The starting design was a 64-residue minibinder that laid two helices against a helical surface of the ATP synthase delta subunit from Bacillota. Structures were computed rather than measured, as was every verdict on whether a mutation helped, hurt or preserved binding.

Target: MRAGKLARRYAQALAELAAERGLLDPVQEQAQLLAGVLDEEPTLLMELDDDRIPREERLGRLRELFGERFSPLFYHFLRLVLEKGRATLLPEICAEVPRAIDRLKGVVEADVVTAAPLAEEQREAVRTRLEAITGRAVRLAVREDPGLLGGVVVRLGDLVMDGSVATRLKRLEDRLKLGRSGTGEMG

Starting design: DNLTVEEYEIIIQILMDAWFKVSDIYEALKESGGSKEIQYQLSEILEALFFLLYIYIRKKREAQ

The two are predicted to dock like this:
């Protein structure tokens, strides 16, 4: 969609400017903070998109909410977006900023789908394993799907690793074919 | 016509400084009630500078 492409272009450009200023982490945090507030307070986005409200008043609202938590770079960016009448792109822009920053850092995003919530130890184990496989830093995007019959599915680009119950049953079947008690494993 | 990394750095610094300065000038013009035509032209320049910065930063990375 054309709107999604424009939002990605803004996010990519902001990420590059942030890299030049040594502000990647602050800008990522600021984008995530704004995204969270826009998600929880839909009226804020409506106010930002309301051209009947003077732009300075809309920016003033943001300064009241976020103060010095937003860097000058981020405020100049928001001013640009509002002046161009593109406030409705902000949710997509903020969602894309972390991805653009990951690409600049060489971080690979792994989609992890689980039947039940992962404990922090399990998340760390999955991340460490994926980093060993890819040779790259990995960020996990975890979601739950109760429709899984247990276990976890990990997607890393085109690579899919399936730790579901179906896979466990297949592994048990294979063990029975190789030997009765699991002794004498070839390795 | 590839520039050196140092030449790209100089251009990027100039464009970045311009972007911040023009943005502040634009804000002052809007607060003072200055010409709507000049306000429009400055808003177009701000977006152009923003994306030109993006282009030159990428070119610098490609030169490294």
């Amino acid at each position: 969609m054309r709107a999604g492409k424009l939002a990605r272009r803004y996010a990519q450009a902001l990420a590059e400017l942030a890299a030049e200023r040594g502000l990647l982490d602050p800008v990522q945090e600021q984008a995530q903070l704004l995204a969270g507030v826009l998600d929880e307070e839909p009226t804020l986005l409506m106010e930002l998109d309301d051209d009947r409200i003077p732009r300075e008043e809309r920016l003033g609202r943001l300064r009241e909410l976020f103060g010095e938590r937003f860097s000058p770079l981020f405020y100049h960016f928001l001013r640009l977006v509002l002046e161009k009448g593109r406030a409705t792109l902000l949710p997509e822009i903020c969602a894309e900023v972390p991805r653009a920053i990951d690409r600049l850092k060489g971080v690979v995003e792994a989609d992890v789908v689980t039947a039940a919530p992962l404990a922090e130890e399990q998340r760390e184990a999955v991340r460490t394993r994926l980093e060993a496989i890819t040779g790259r830093a990995v960020r996990l995007a975890v979601r739950e799907d109760p429709g899984l019959l247990g276990g976890v599915v990990v997607r890393l680009g085109d690579l899919v690793m399936d730790g579901s119950v179906a896979t466990r049953l297949k592994r048990l079947e294979d063990r029975l074919k190789l030997g009765r008690s699991g002794t004498g494993e070839m390795g | 016509d590839n520039l050196t990394v140092e030449e790209y750095e100089i251009i990027i610094q100039i464009l970045m400084d311009a972007w911040f300065k023009v943005s502040d000038i634009y804000e002052a013009l809007k607060e003072s009630g200055g010409s709507k035509e000049i306000q429009y032209q400055l808003s177009e320049i701000l977006e152009a500078l923003f994306f030109l910065l993006y282009i030159y930063i990428r070119k610098k990375r490609e030169a490294q």

At the center, the binder's Trp19 and Phe50 rested on a hydrophobic patch that included the target's Leu17 and Phe77. Salt bridges lined the edges.

## Candidate 1: positions 44 and 54

With aspartate in place of the binder's Glu44 and histidine in place of Tyr54, predicted affinity fell sharply. Glu44 had paired with the target's Lys84, while Tyr54 had hydrogen-bonded to Gln12 and covered Ala13 and Glu16. No reliable binding arrangement emerged, and neither mutation could be singled out.

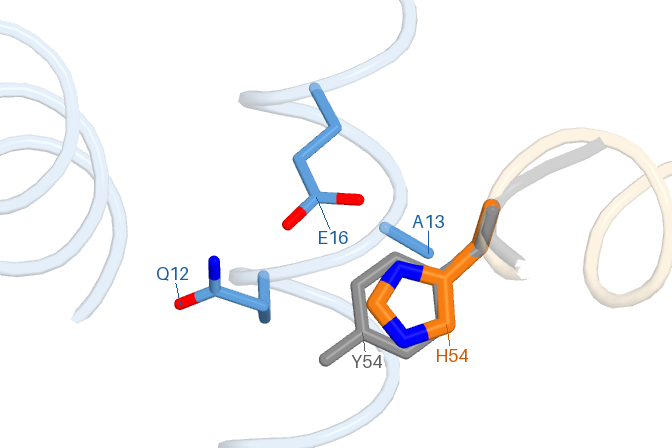
Histidine in place of Tyr54 near Gln12, Ala13 and Glu16, with the old side chain gray, the new orange and target residues blue. Only one of the repeated predictions is pictured each time, with dashes for its possible hydrogen bonds; the text counts only contacts that most of the models share.

## Candidate 2: positions 27 and 47

Arginine in place of the binder's Glu27, with glutamine in place of Glu47, brought a large predicted loss. Glu27 had paired with the target's Arg79; Glu47 had paired with Lys84 and Arg86 and hydrogen-bonded to Tyr10. Removing both negative charges from this basic edge may explain why the placement became uncertain.

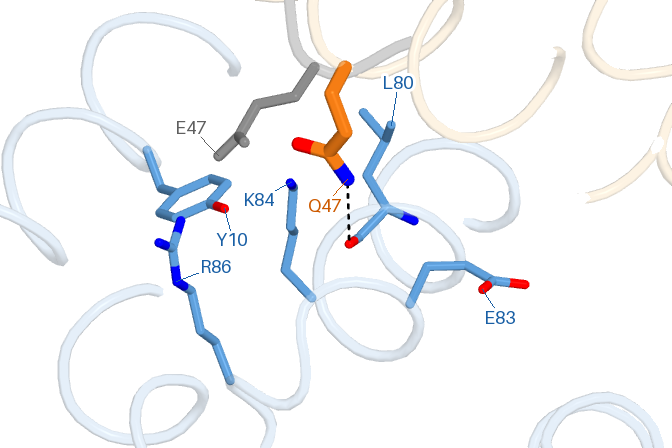
Glutamine in place of Glu47, with the target's Tyr10, Lys84 and Arg86.

## Candidate 3: positions 27 and 43

Asparagine in place of the binder's Glu27 and arginine in place of Ser43 were together predicted to weaken binding. Arg43 reached the target's Glu83, but Asn27 touched Arg79 without a salt bridge. The binder's Ser23 and Asp24 also lost interactions with the target's His76.

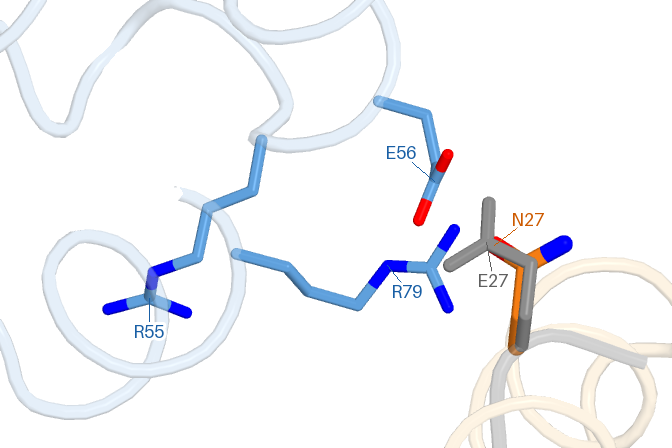
Asparagine in place of Glu27, with the target's Arg55, Glu56 and Arg79.

## Candidate 4: position 51

Threonine in place of the binder's Phe51 was predicted to be severely damaging. The ring had lain across the target's Arg9, Tyr10 and Ala13, a surface that a small polar side chain probably could not cover. The candidate found no convincing placement.

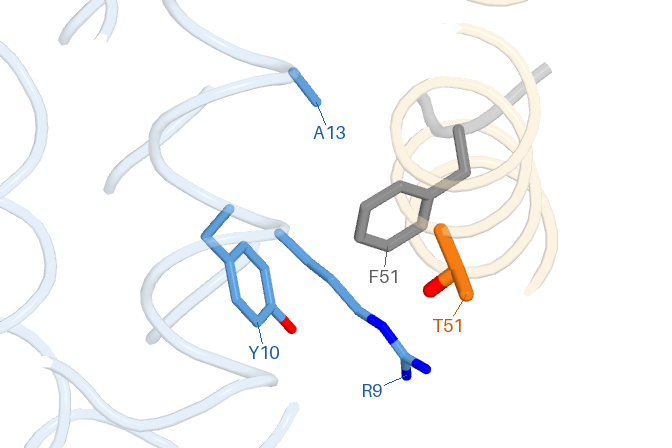
Threonine in place of Phe51, with the target's Arg9, Tyr10 and Ala13.

## Candidate 5: position 53

Predicted affinity dropped steeply with phenylalanine in place of the binder's Leu53. Leucine had rested against the target's Leu17. A rigid ring may have been too bulky there, though the model was too uncertain to show it.

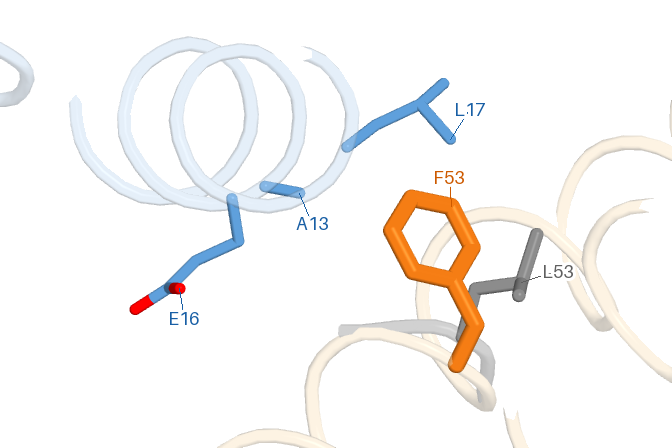
Phenylalanine in place of Leu53, with the target's Ala13, Glu16 and Leu17.

## Candidate 6: position 27

On its own, arginine in place of the binder's Glu27 gave a predicted loss. It touched the target's Glu56 but put a positive charge beside Arg79, its predecessor's salt-bridge partner. Repulsion was a plausible cause, and the binder's Met16, Ser23 and Asp24 also lost interactions.

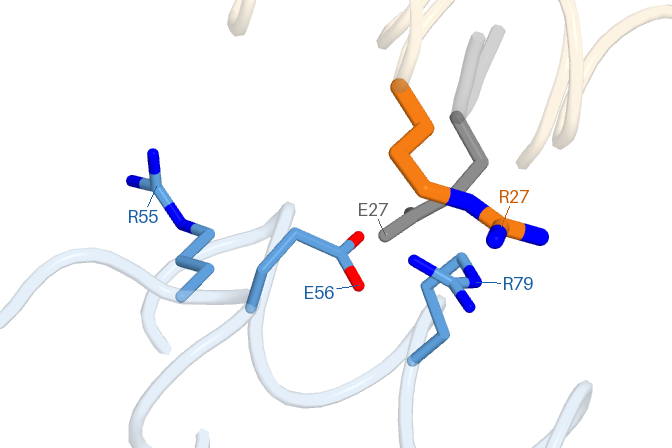
Arginine in place of Glu27, with the target's Arg55, Glu56 and Arg79.

## Candidate 7: position 51

Aspartate in place of the binder's Phe51 was predicted to weaken binding greatly. As with threonine, no dependable complex resulted. Although the target's Arg9 lay nearby, a negative charge apparently could not substitute for broad nonpolar contact.

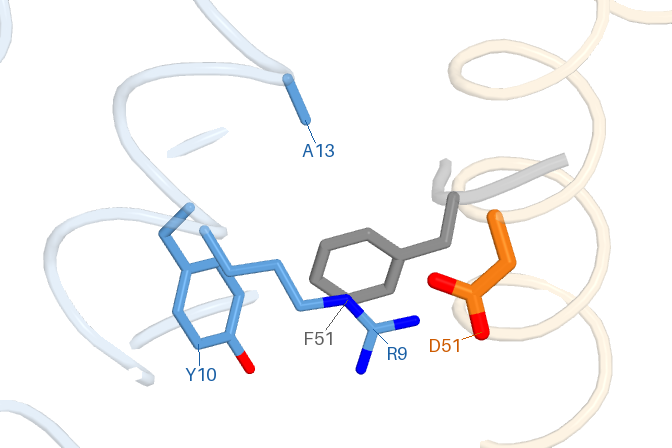
Aspartate in place of Phe51, laid onto the earlier design's pose, with the target's Arg9, Tyr10 and Ala13.

## Candidate 8: positions 53 and 54

Methionine in place of the binder's Leu53 and phenylalanine in place of Tyr54 lowered predicted affinity. Both kept their packing partners, but Phe54 lacked the hydroxyl that had bonded to the target's Gln12. The binder's Ile12 also slipped off the target's Glu20, and Ile57 off Leu17. The cause remained unresolved.

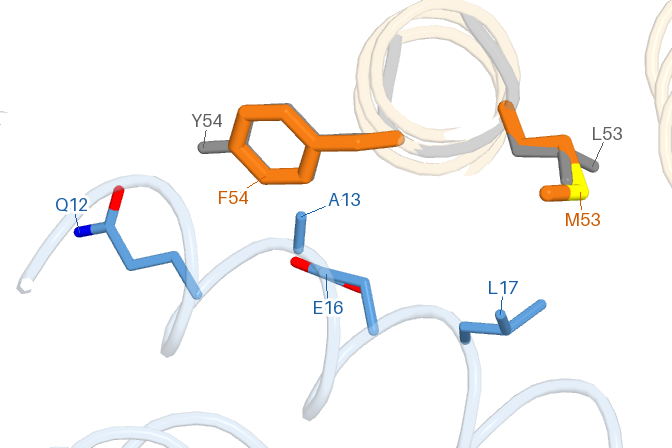
Methionine in place of Leu53 and phenylalanine in place of Tyr54, with the target's Gln12, Ala13, Glu16 and Leu17.

## Candidate 9: position 20

Methionine in place of the binder's Phe20 was predicted to be damaging. The ring had spanned the target's Arg21, Pro72, Leu73 and His76, whereas methionine reached only His76. A broad, flat side chain seemed the better fit.

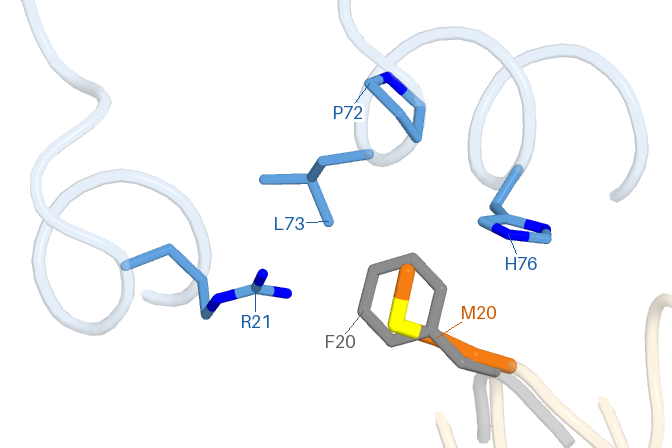
Methionine in place of Phe20, with the target's Arg21, Pro72, Leu73 and His76.

## Candidate 10: position 54

Alanine in place of the binder's Tyr54 raised predicted affinity, making this the best design so far. It gave up the target's Gln12 but still touched Ala13 and Glu16, so the hydrogen bond was dispensable. The contacts did not explain the gain; perhaps a methyl group let the helix settle more easily than a ring did.

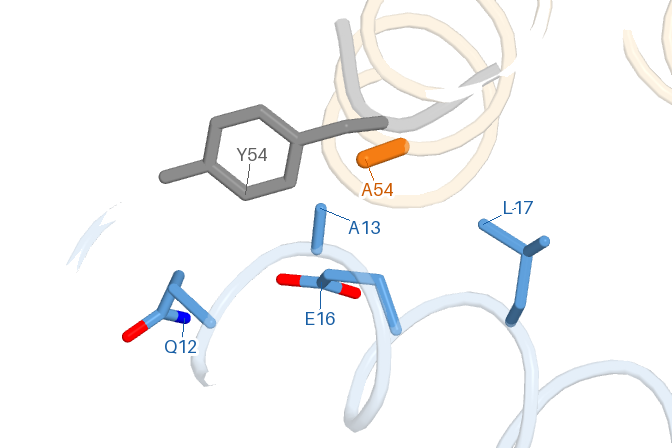
Alanine in place of Tyr54, with the target's Gln12, Ala13, Glu16 and Leu17.

## Candidate 11: positions 27 and 53

Added to the Ala54 design, glutamine in place of the binder's Glu27 and alanine in place of Leu53 were predicted to strengthen binding, and both were carried forward. In that design, Glu27 had paired with the target's Arg79 but also sat near the like-charged Glu56. Neutral Gln27 hydrogen-bonded to Glu56 and still touched Arg79, while Ala53 only grazed Leu17. Less repulsion, less crowding or both may have helped.

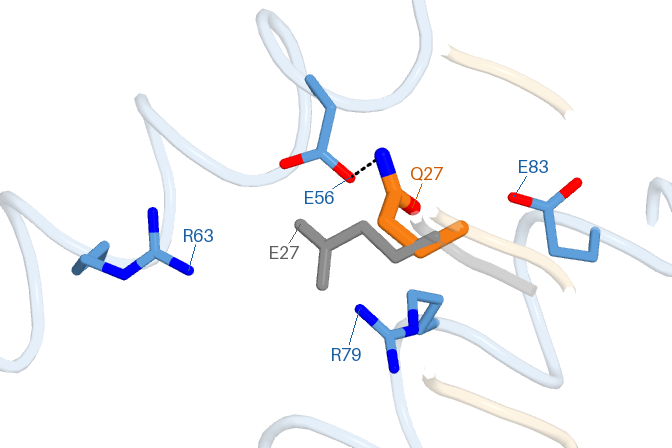
Glutamine in place of Glu27, with the target's Glu56, Arg79 and Glu83.

## Candidate 12: position 57

Valine in place of the binder's Ile57 was predicted to be tolerated, with little change, and was not kept. It retained the target's Glu16 and Glu20 but lost Leu17, which the binder's Ala54 now touched instead of Glu16. The binder's Gln13 gained a hydrogen bond to the target's Arg21. These shifts apparently balanced out.

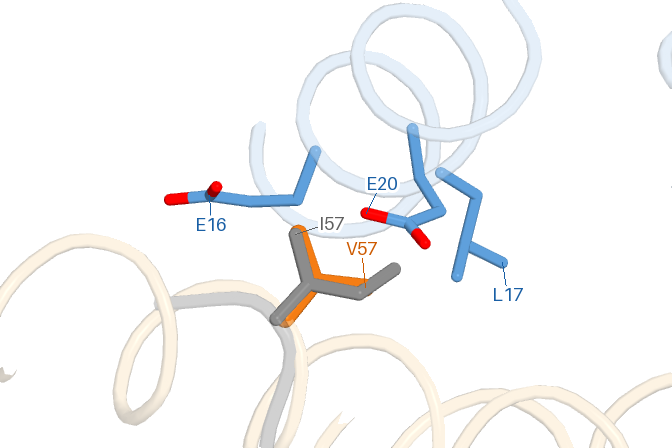
Valine in place of Ile57, with the target's Glu16, Leu17 and Glu20.

## Candidate 13: positions 23 and 57

A large predicted loss followed arginine in place of the binder's Ser23 and leucine in place of Ile57. Serine had hydrogen-bonded to the target's Arg79, and isoleucine had lain against Glu16, Leu17 and Glu20. A long cation beside Arg79 was a plausible problem, but without a trustworthy placement, leucine could not be cleared.

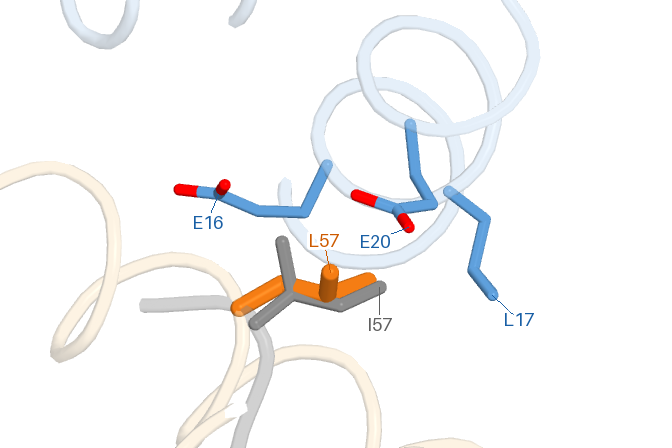
Leucine in place of Ile57, with the target's Glu16, Leu17 and Glu20.

## Candidate 14: positions 26 and 57

Leucine in place of the binder's Tyr26, with valine in place of Ile57, was predicted to be advantageous and became the best design so far. Leu26 lost tyrosine's hydrogen bond to the target's Glu83 but still leaned on that residue, now joined by the binder's Leu46. Val57 behaved as before. Since valine alone had changed little, the gain probably came from Leu26 or from the combination.

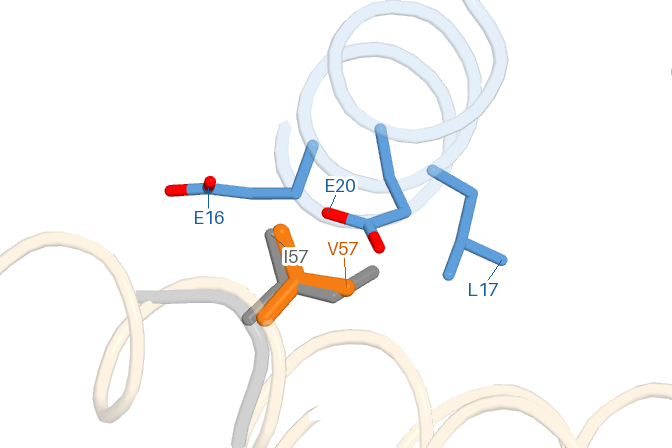
Valine in place of Ile57, with the target's Glu16, Leu17 and Glu20.

## Candidate 15: position 30

Predicted affinity held about steady with arginine in place of the binder's Lys30. The salt bridge to the target's Glu83 survived, but arginine also approached the like-charged Arg55, and the binder's Gln27 lost touch with Glu56. Lysine stayed.

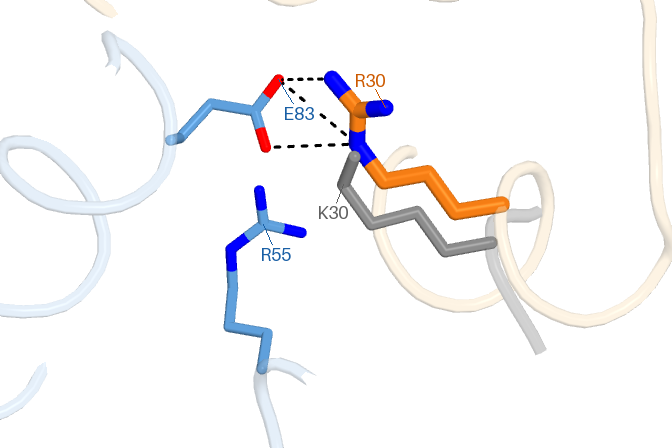
Arginine in place of Lys30, with the target's Arg55 and Glu83.

## The final design and the target's preferences

Candidate 14 was best overall, with a confidently modelled interface and predicted binding far stronger than at the start. It carried Leu26, Gln27, Ala53, Ala54 and Val57.

Final design: DNLTVEEYEIIIQILMDAWFKVSDILQALKESGGSKEIQYQLSEILEALFFLAAIYVRKKREAQ

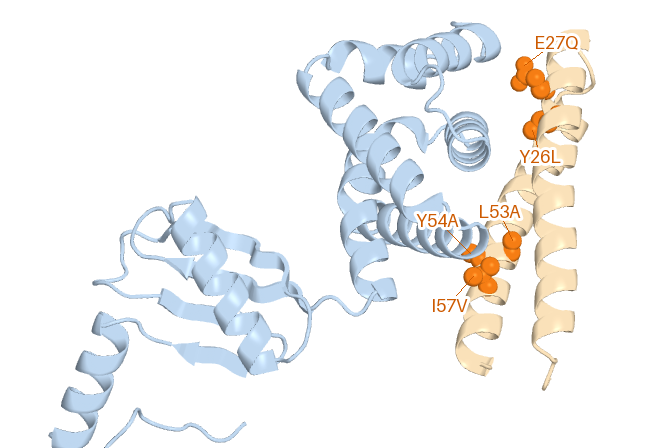
The whole final complex, with the target pale blue, the binder pale orange and side chains differing from the start as orange spheres.

The predictions favored an aromatic core: the binder's Phe51 over the target's Arg9, Tyr10 and Ala13, and Phe20 by His76. The binder's Trp19 and Phe50, never varied, covered the hydrophobic center. Beside this core, smaller side chains were preferred, clearly at binder position 54 and, in paired mutations, at 53 and 26.

Around the rim, the favored design set acidic binder residues 24, 44 and 47 against the target's Arg79, Lys84 and Arg86, and basic residues 30, 60 and 61 against Glu83, Glu20 and Glu16. Neutral glutamine suited binder position 27, near both charges. The predictions argued against a ring at 53, small polar residues at 51, methionine at 20 and positive charge facing the target's Arg79.